# Minibinder variants against a Corynebacterium HEPN domain protein

The target is the SAV-6107-like HEPN domain-containing protein from Corynebacterium.

Target sequence: MSNVISATTRFNRVGGRRAEYLRRATVLLAEARARQSEGIYDAAVEEGYRAALRTAGALVADSPVSRKRRLPTSAWDQLALLDADGARWAARMSRYSRLRDRAMYAGGCPDADRVGAFLNEVGRFIDAAERREGVLPSAA

Starting binder sequence: MSREERKAELRKKLVEFVEEVKKLGIKVDPEKLRTILNLIEYGDLDSEDTKAGIRDFVYYIEDQPDFPEVLDEMIEEIKKFL

Folding the sequences together gives this model.
């Protein structure tokens, strides 16, 4: 009862969820590549995987998928429901969950070449998400 | 520093995390909520079985598409104990 509703609250979300998640994904990937250049591969994998998750969130947040009644909680399972391209990206990205698990909790040192390939794939995923949503709403 | 102090600190951080997840309205299956609460209250926080259960819950939350940024820091703190 104490607070007056701000203009931000009227829109529920400032700047749209898609744009915010893509911005977060871009920052996370840049941080992951900095960790990679420093040889801190476990942090690189963690931040890269988060970038991929935020990219999936951007794709599903403003789509009809987000309004389904029996929606799985996993970002990859939701992305797979979006369309054929979403399913392909979900399959590609979800396979890296084992790389994340080993880097974060098992104490393993991820192979440098695998980390590089992973971060490059995340970059391609972000690029695909940006072009897909940018083409849909803007009249390029 | 001590083993008991570490367990108490992990328990505290887990309670705070679960409360924040609930406060933010993040979807949590009732079964998964019951499981993490049981691990917090009754689990041996030094055991690998309990730690695996905690990791399962953390991933369940972290892998959701609508993930509030405030939880990133809380998860990082919890991971220091796992």
């Amino acid at each position: 009862m104490s607070n007056v509703i701000s203009a931000t609250t009227r829109f529920n979300r400032v700047g749209g969820r898609r744009a915010e998640y893509l911005r977060r994904a871009t920052v996370l990937l840049a941080e992951a590549r900095a960790r990679q250049s420093e040889g801190i591969y476990d942090a690189a994998v963690e931040e890269g995987y988060r970038a991929a998750l935020r990219t999936a969130g951007a794709l599903v947040a403003d789509s009809p998928v987000s309004r389904k009644r029996r929606l799985p909680t996993s970002a990859w399972d939701q992305l797979a429901l979006l369309d054929a391209d979403g399913a392909r990206w979900a399959a590609r990205m979800s396979r890296y969950s084992r790389l994340r698990d080993r880097a974060m909790y098992a104490g393993g040192c991820p192979d440098a070449d695998r980390v590089g390939a992973f971060l490059n794939e995340v970059g391609r995923f972000i690029d695909a998400a940006e072009r897909r949503e940018g083409v849909l709403p803007s009249a390029a | 520093m001590s083993r008991e102090e570490r367990k108490a600190e992990l328990r505290k951080k887990l309670v705070e995390f679960v409360e924040e997840v609930k406060k933010l309205g993040i979807k949590v299956d009732p079964e998964k909520l019951r499981t993490i609460l049981n691990l917090i209250e009754y689990g041996d926080l030094d055991s690998e079985d309990t730690k695996a259960g905690i990791r399962d819950f953390v991933y369940y939350i972290e892998d959701q598409p609508d993930f509030p940024e405030v939880l990133d820091e809380m998860i990082e703190e919890i991971k220091k104990f796992l």

All structures and binding effects described here come from computational prediction, not from laboratory measurement.

1. Modeling suggests that, with P65D and F67L, the binder loses much of its affinity. In the starting design, binder loop residue P65 rests against target V60, A75 and Q78, and binder F67 lies against target R54. The candidate has no reliable placement on the target. Replacing a rigid proline with a charge beside a largely nonpolar patch is a plausible cause, but the swaps are not tested separately here. The starting sequence remains the working design.

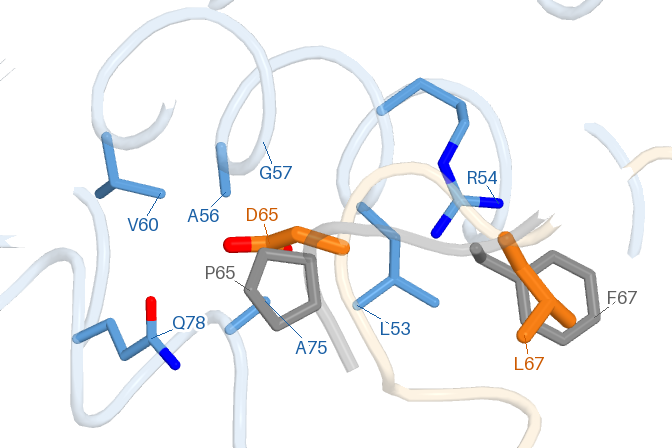
P65D and F67L are overlaid on the earlier design's pose near target R54, V60, A75 and Q78, with old side chains gray, new ones orange and target residues blue. Throughout, dashed lines are the polar contacts of just the one model drawn; the text follows the consensus of the predictions, so the two can differ.

2. The swaps are I26M, Y59F and D66H, and the predicted hold on the target is tighter. On binder helix 3, position 59 keeps target R100 and trades target Y105 for D101 and M104. In the binder loop, H66 hydrogen-bonds to target R17 and Y21, where D66 made a salt bridge and a hydrogen bond, respectively. Binder position 26 makes no lasting contact in either form. The gain cannot be assigned to one swap, and all three enter the working design.

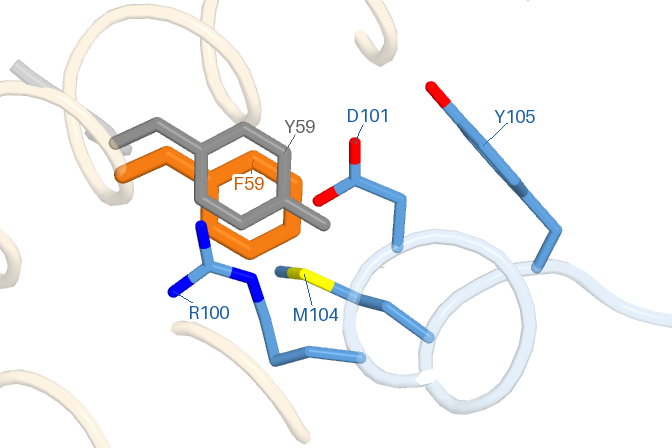
Y59F is shown with target R100, D101, M104 and Y105.

3. Relative to the working design, Q64V is predicted to bind far worse. Binder loop residue Q64 lies against target T73, and with valine there the complex becomes uncertain. Valine is short, nonpolar and branched near the backbone, so it may lack the reach or distort the loop. Q64 stays.

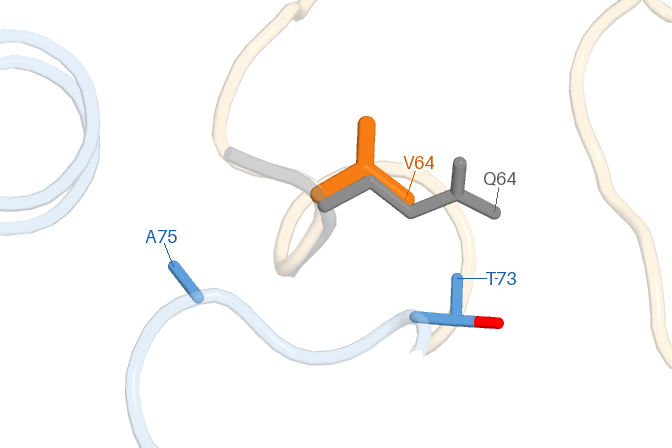
Q64V is shown with target T73 and A75.

4. With R55M and E69N in place, the modelled binder engages the target less well than the working design does. Binder position 55, on helix 3, shifts from target Y105 to M104. On helix 4, E69N removes a negative charge near target E20 and makes a hydrogen bond to target R24. Binder K27 gains a hydrogen bond to the backbone of target L71, while the backbone of binder F67 loses one to target Y21. These mixed changes do not clearly explain the decline, and neither swap is kept.

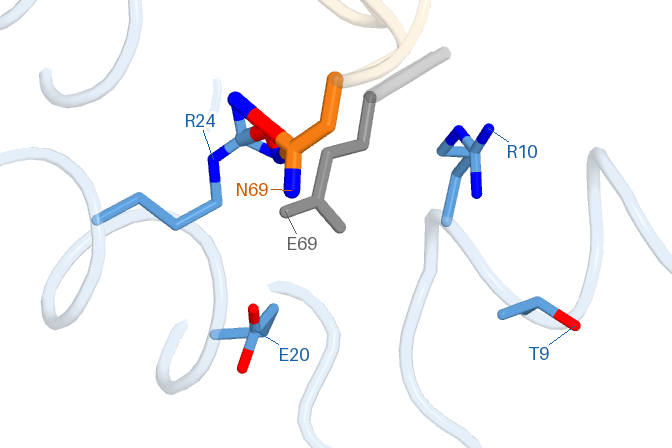
E69N is shown with target T9, R10, E20 and R24.

5. With the working design as the baseline, R55E and D72E sharply lower predicted affinity. Binder R55 sits against target Y105, and D72, on binder helix 4, forms salt bridges with target R24 and R54. No dependable complex emerges for the candidate. Charge reversal at 55 could be responsible, as could a longer acid at 72 that no longer fits between the arginines. Both swaps are dropped.

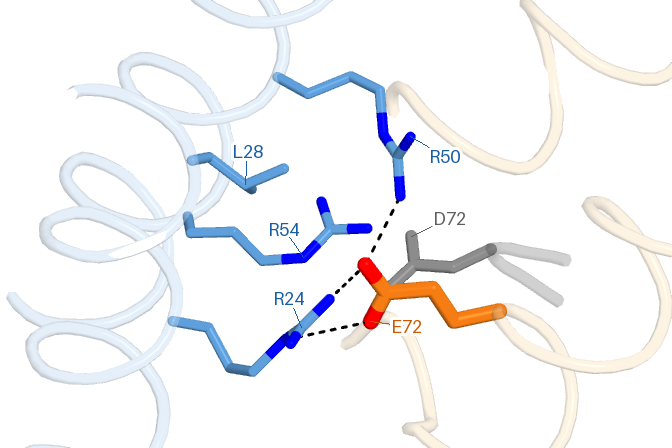
D72E is shown with target R24, L28, R50 and R54.

6. When D63F and Q64L are present, the binder's hold is expected to loosen greatly. Binder loop residue D63 makes a salt bridge to target R100 and a backbone-to-backbone hydrogen bond with target A75, while binder Q64 touches target T73. The candidate's binding mode is unresolved. Phenylalanine cannot replace the salt bridge, though leucine at 64 may also contribute to the loss. The working design is unchanged.

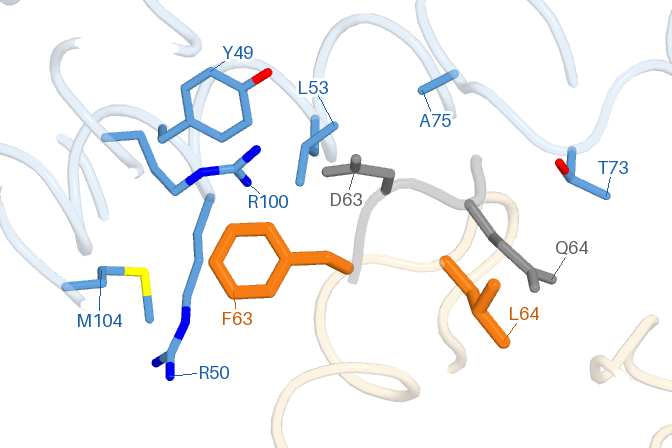
D63F and Q64L are shown with target L53, T73, A75 and R100.

7. Modeling suggests that E69F costs the binder a great deal of affinity. The swap removes the like-charge pairing of binder E69 with target E20, yet the binder no longer settles into a clear position. A bulky aromatic ring probably suits this charged part of the target poorly. E69 stays.

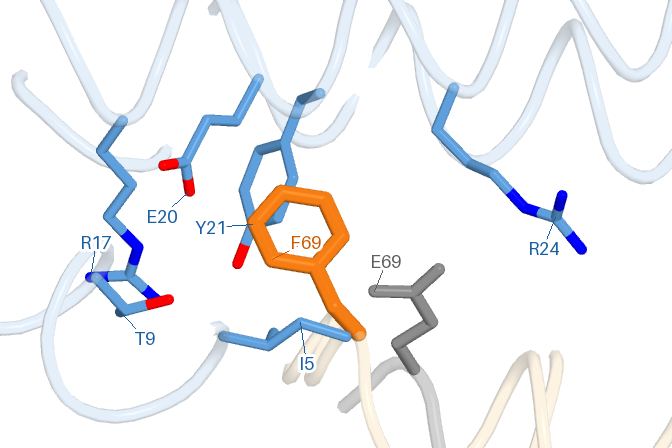
E69F is shown with target R17, E20, Y21 and R24.

8. The swaps are D63L and H66Y, and the predicted hold is much looser. Leucine cannot pair with target R100 as binder D63 does, and tyrosine may be too large to reproduce the hydrogen bonds from binder H66 to target R17 and Y21. The complex is too uncertain to show which matters more, and neither swap is carried forward.

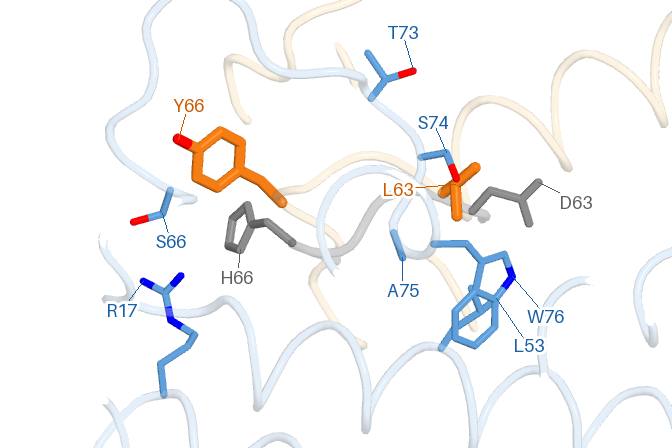
D63L and H66Y are overlaid on the earlier design's pose near target R17, L53, T73 and A75.

9. Relative to the working design, Q64R is predicted to bind better. Arginine lies against target T73, as glutamine did. Elsewhere, binder H66 gains packing with target Y21 and binder K79 with target E46, while binder E62 loses its salt bridge to target R50 and binder F67 its backbone hydrogen bond to target Y21. Given the result with valine, a long side chain with a polar tip seems to suit position 64, perhaps by letting the interface settle differently. R64 joins the working design.

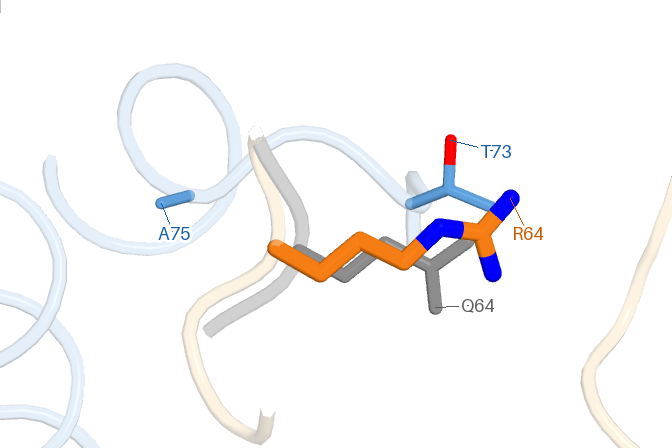
Q64R is shown with target T73 and A75.

10. With F59M in place, predicted engagement of the target is weaker. Methionine keeps target R100 and M104 but exchanges target D101 for Y105. Binder D56 gains a hydrogen bond to target Y105, and binder E62 regains its salt bridge to target R50, but the packing that binder H66 and K79 had just acquired disappears. A flat ring may seat helix 3 better than a flexible chain does. F59 stays.

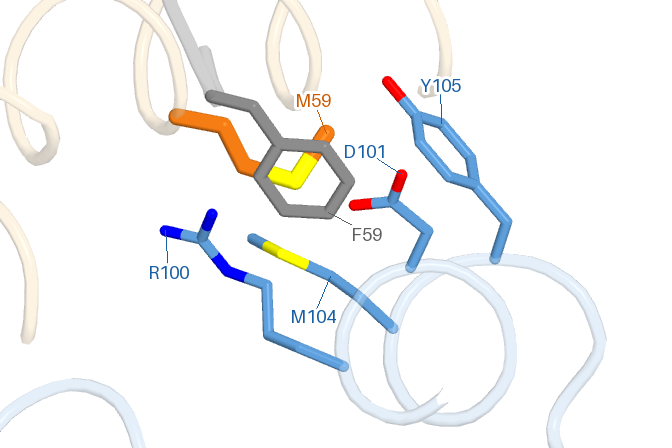
F59M is shown with target R100, D101, M104 and Y105.

11. Against the working design as baseline, F67E lowers computed affinity steeply. Binder F67 rests on target R54, so an acid might look like a natural partner, but the candidate finds no convincing bound arrangement. Position 67 may need a hydrophobic side chain to support the loop's shape. The swap is dropped.

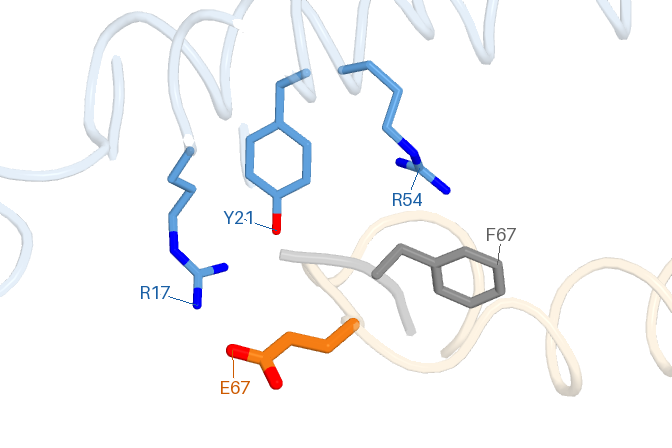
F67E is overlaid on the earlier design's pose near target R17, Y21 and R54.

12. With E48L, E69L and E76A present, the hold is expected to loosen. In the working design, binder E69 and E76 on helix 4 form salt bridges to target R24 and R50, respectively. Both are lost: binder L69 only grazes target E20, and binder A76 has no stable partner. Binder position 48, on helix 3, loses a faint contact with target Y105. Binder E62 picks up target R50, apparently without making up the difference. The lost charge pairs are a likely cause, though no swap is isolated, and none is kept.

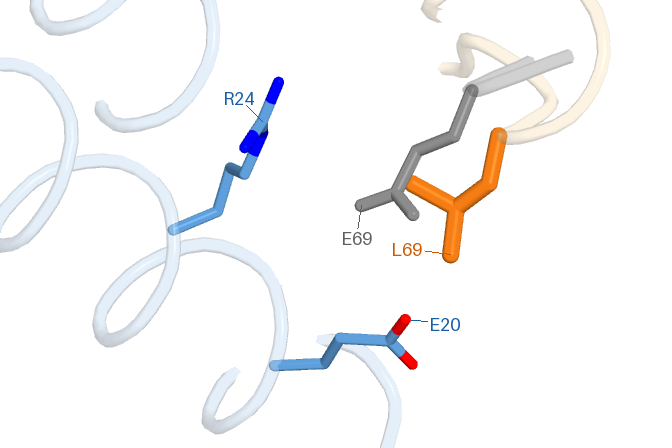
E69L is shown with target E20 and R24.

13. Modeling suggests that, with F59S and R64N, affinity falls a long way, and the binder cannot be placed with any certainty. Serine removes the ring that covers target R100, D101 and M104, and asparagine shortens the side chain that reaches target T73. Either loss of packing could account for the result. The working design keeps F59 and R64.

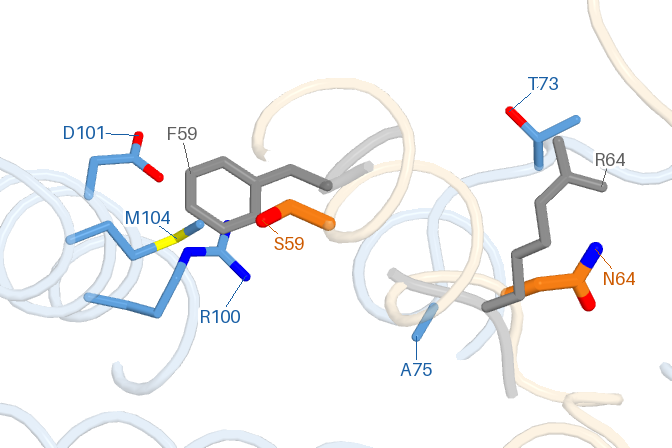
F59S and R64N are shown with target T73, A75, R100, D101 and M104.

14. The swaps are E62Y and D63I, and the computed hold is far looser. Binder E62, on helix 3, only brushes target R50, L53 and R100, whereas binder D63 bonds to target R100 and the backbone of A75. The candidate yields no trustworthy structure of the complex. Losing the aspartate is again a reasonable suspect, but tyrosine may also crowd the site. Both swaps are dropped.

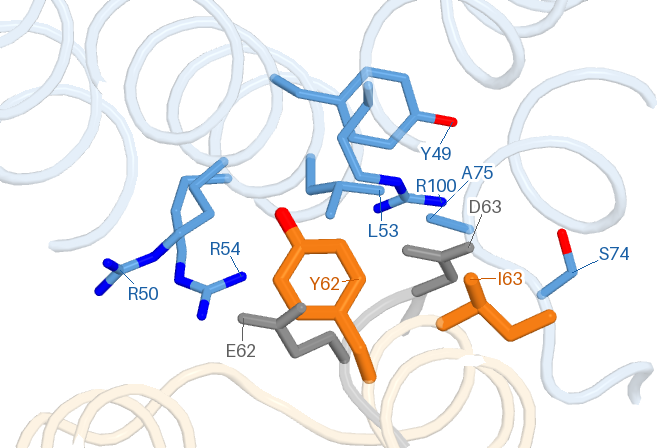
E62Y and D63I are overlaid on the earlier design's pose near target R50, L53, A75 and R100.

15. Relative to the working design, R55L is predicted to bind about the same. Binder R55 touches target M104 and Y105, and leucine keeps only M104. Binder E62 gains a salt bridge to target R50 and binder D63 gains packing with target L53, while binder H66 loses packing with target Y21. A positive charge at 55 therefore seems dispensable, but with no advantage from the swap, R55 stays.

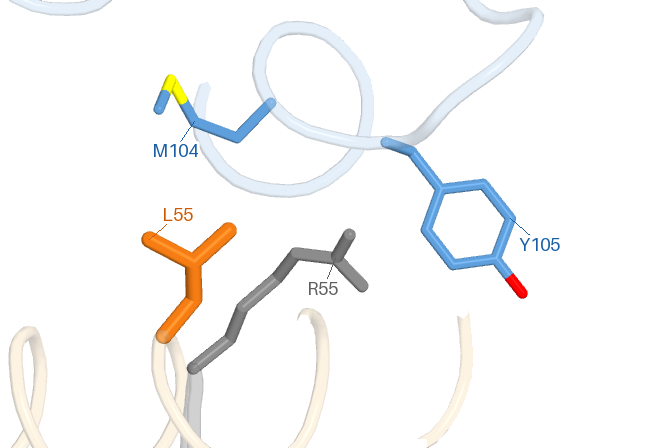
R55L is shown with target M104 and Y105.

16. With F67L and E76Q in place, the modelled binder engages the target far better than the working design does. Binder L67 gives up the contact with target R54, and binder Q76 lies against target R50 without the former salt bridge, so the local contacts do not explain the gain. Elsewhere, binder H66 packs against target G57 and hydrogen-bonds to its backbone, binder E62 forms a salt bridge with target R100, and binder D72 loses its bridge to target R24. The pair may let the binder seat itself more favorably. Both swaps are carried forward. The tolerance of L67 here also points to P65D as the likelier problem in candidate 1, although the backgrounds differ.

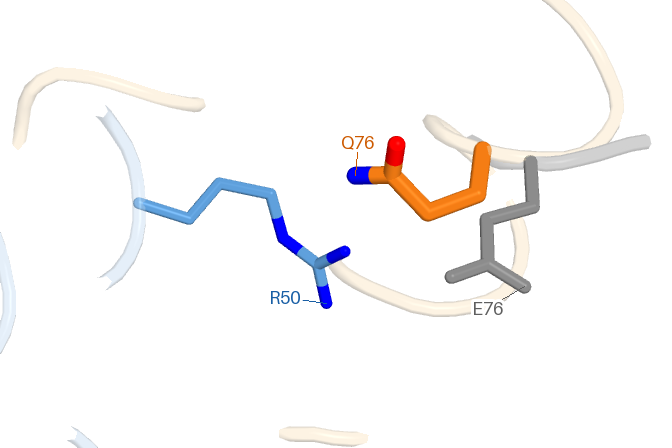
E76Q is shown with target R50.

17. Taking the updated working design as the baseline, D63V and R64I greatly reduce predicted affinity. Binder D63 now touches target L53 as well as bonding to target A75 and R100, and binder R64 still lies on target T73. The candidate has no well-defined bound position. Adjacent branched, nonpolar residues remove both charges and may strain the loop. Neither is kept.

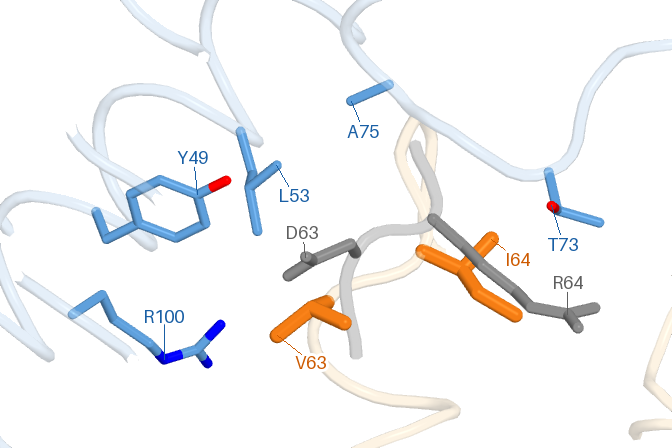
D63V and R64I are shown with target Y49, L53, T73, A75 and R100.

18. When R55A, F59Y and E62Q are present, the hold is expected to stay about level. Binder A55 touches target M104 and Y105, where R55 touched only M104. Binder Y59 keeps target R100 and M104, loses target D101 and adds a hydrogen bond to target E46. Binder Q62 gives up the salt bridge to target R100 but replaces a like-charge approach to target E46 with a hydrogen bond. Gains and losses may cancel, and the working design is unchanged.

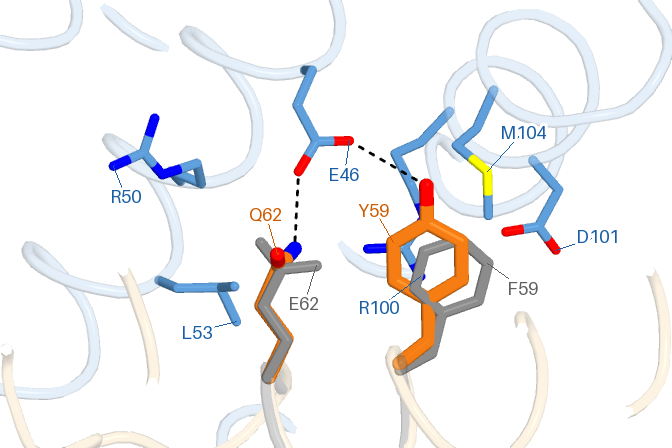
F59Y and E62Q are shown with target E46, R50, R100, D101 and M104.

The best design overall is candidate 16, which is predicted to bind far better than the start and has a confidently modelled interface. It carries I26M, Y59F, Q64R, D66H, F67L and E76Q.

Final binder sequence: MSREERKAELRKKLVEFVEEVKKLGMKVDPEKLRTILNLIEYGDLDSEDTKAGIRDFVFYIEDRPHLPEVLDEMIQEIKKFL

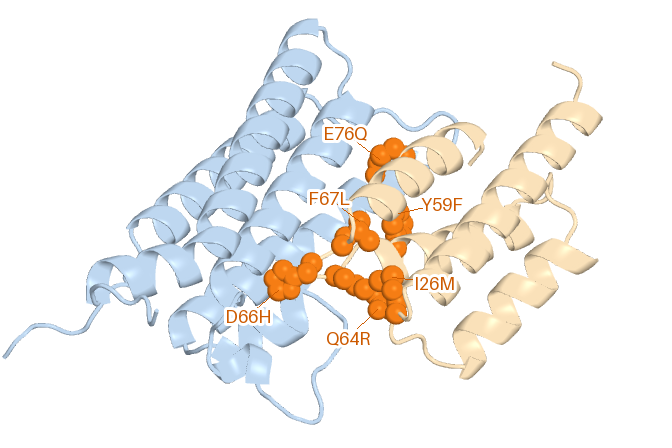
The final complex is shown with the target pale blue, the binder pale orange and side chains that differ from the start as orange spheres.

The predictions favor an interface centered on the binder loop from 63 to 67. They favor aspartate at 63 to pair with target R100, a long polar side chain at 64 against target T73, and proline at 65 on target V60, A75 and Q78. Histidine at 66 fits beside target R17, Y21, G57 and A61, and position 67 does best when hydrophobic, even without a direct contact. The evidence for 63, 65 and 66 comes only from combined swaps.

On binder helix 3, the predictions favor an aromatic ring at 59 over target R100 and M104, while 55 accepts arginine or leucine and, in combination, alanine. On helix 4, they favor acids at 69 and 72 facing target R24, R50 and R54, although neutral glutamine serves at 76 alongside binder L67. The clearest things to avoid are valine at 64, an acid at 67, phenylalanine at 69 and methionine at 59. Every candidate with a hydrophobic replacement for binder D63 is also predicted to bind far worse.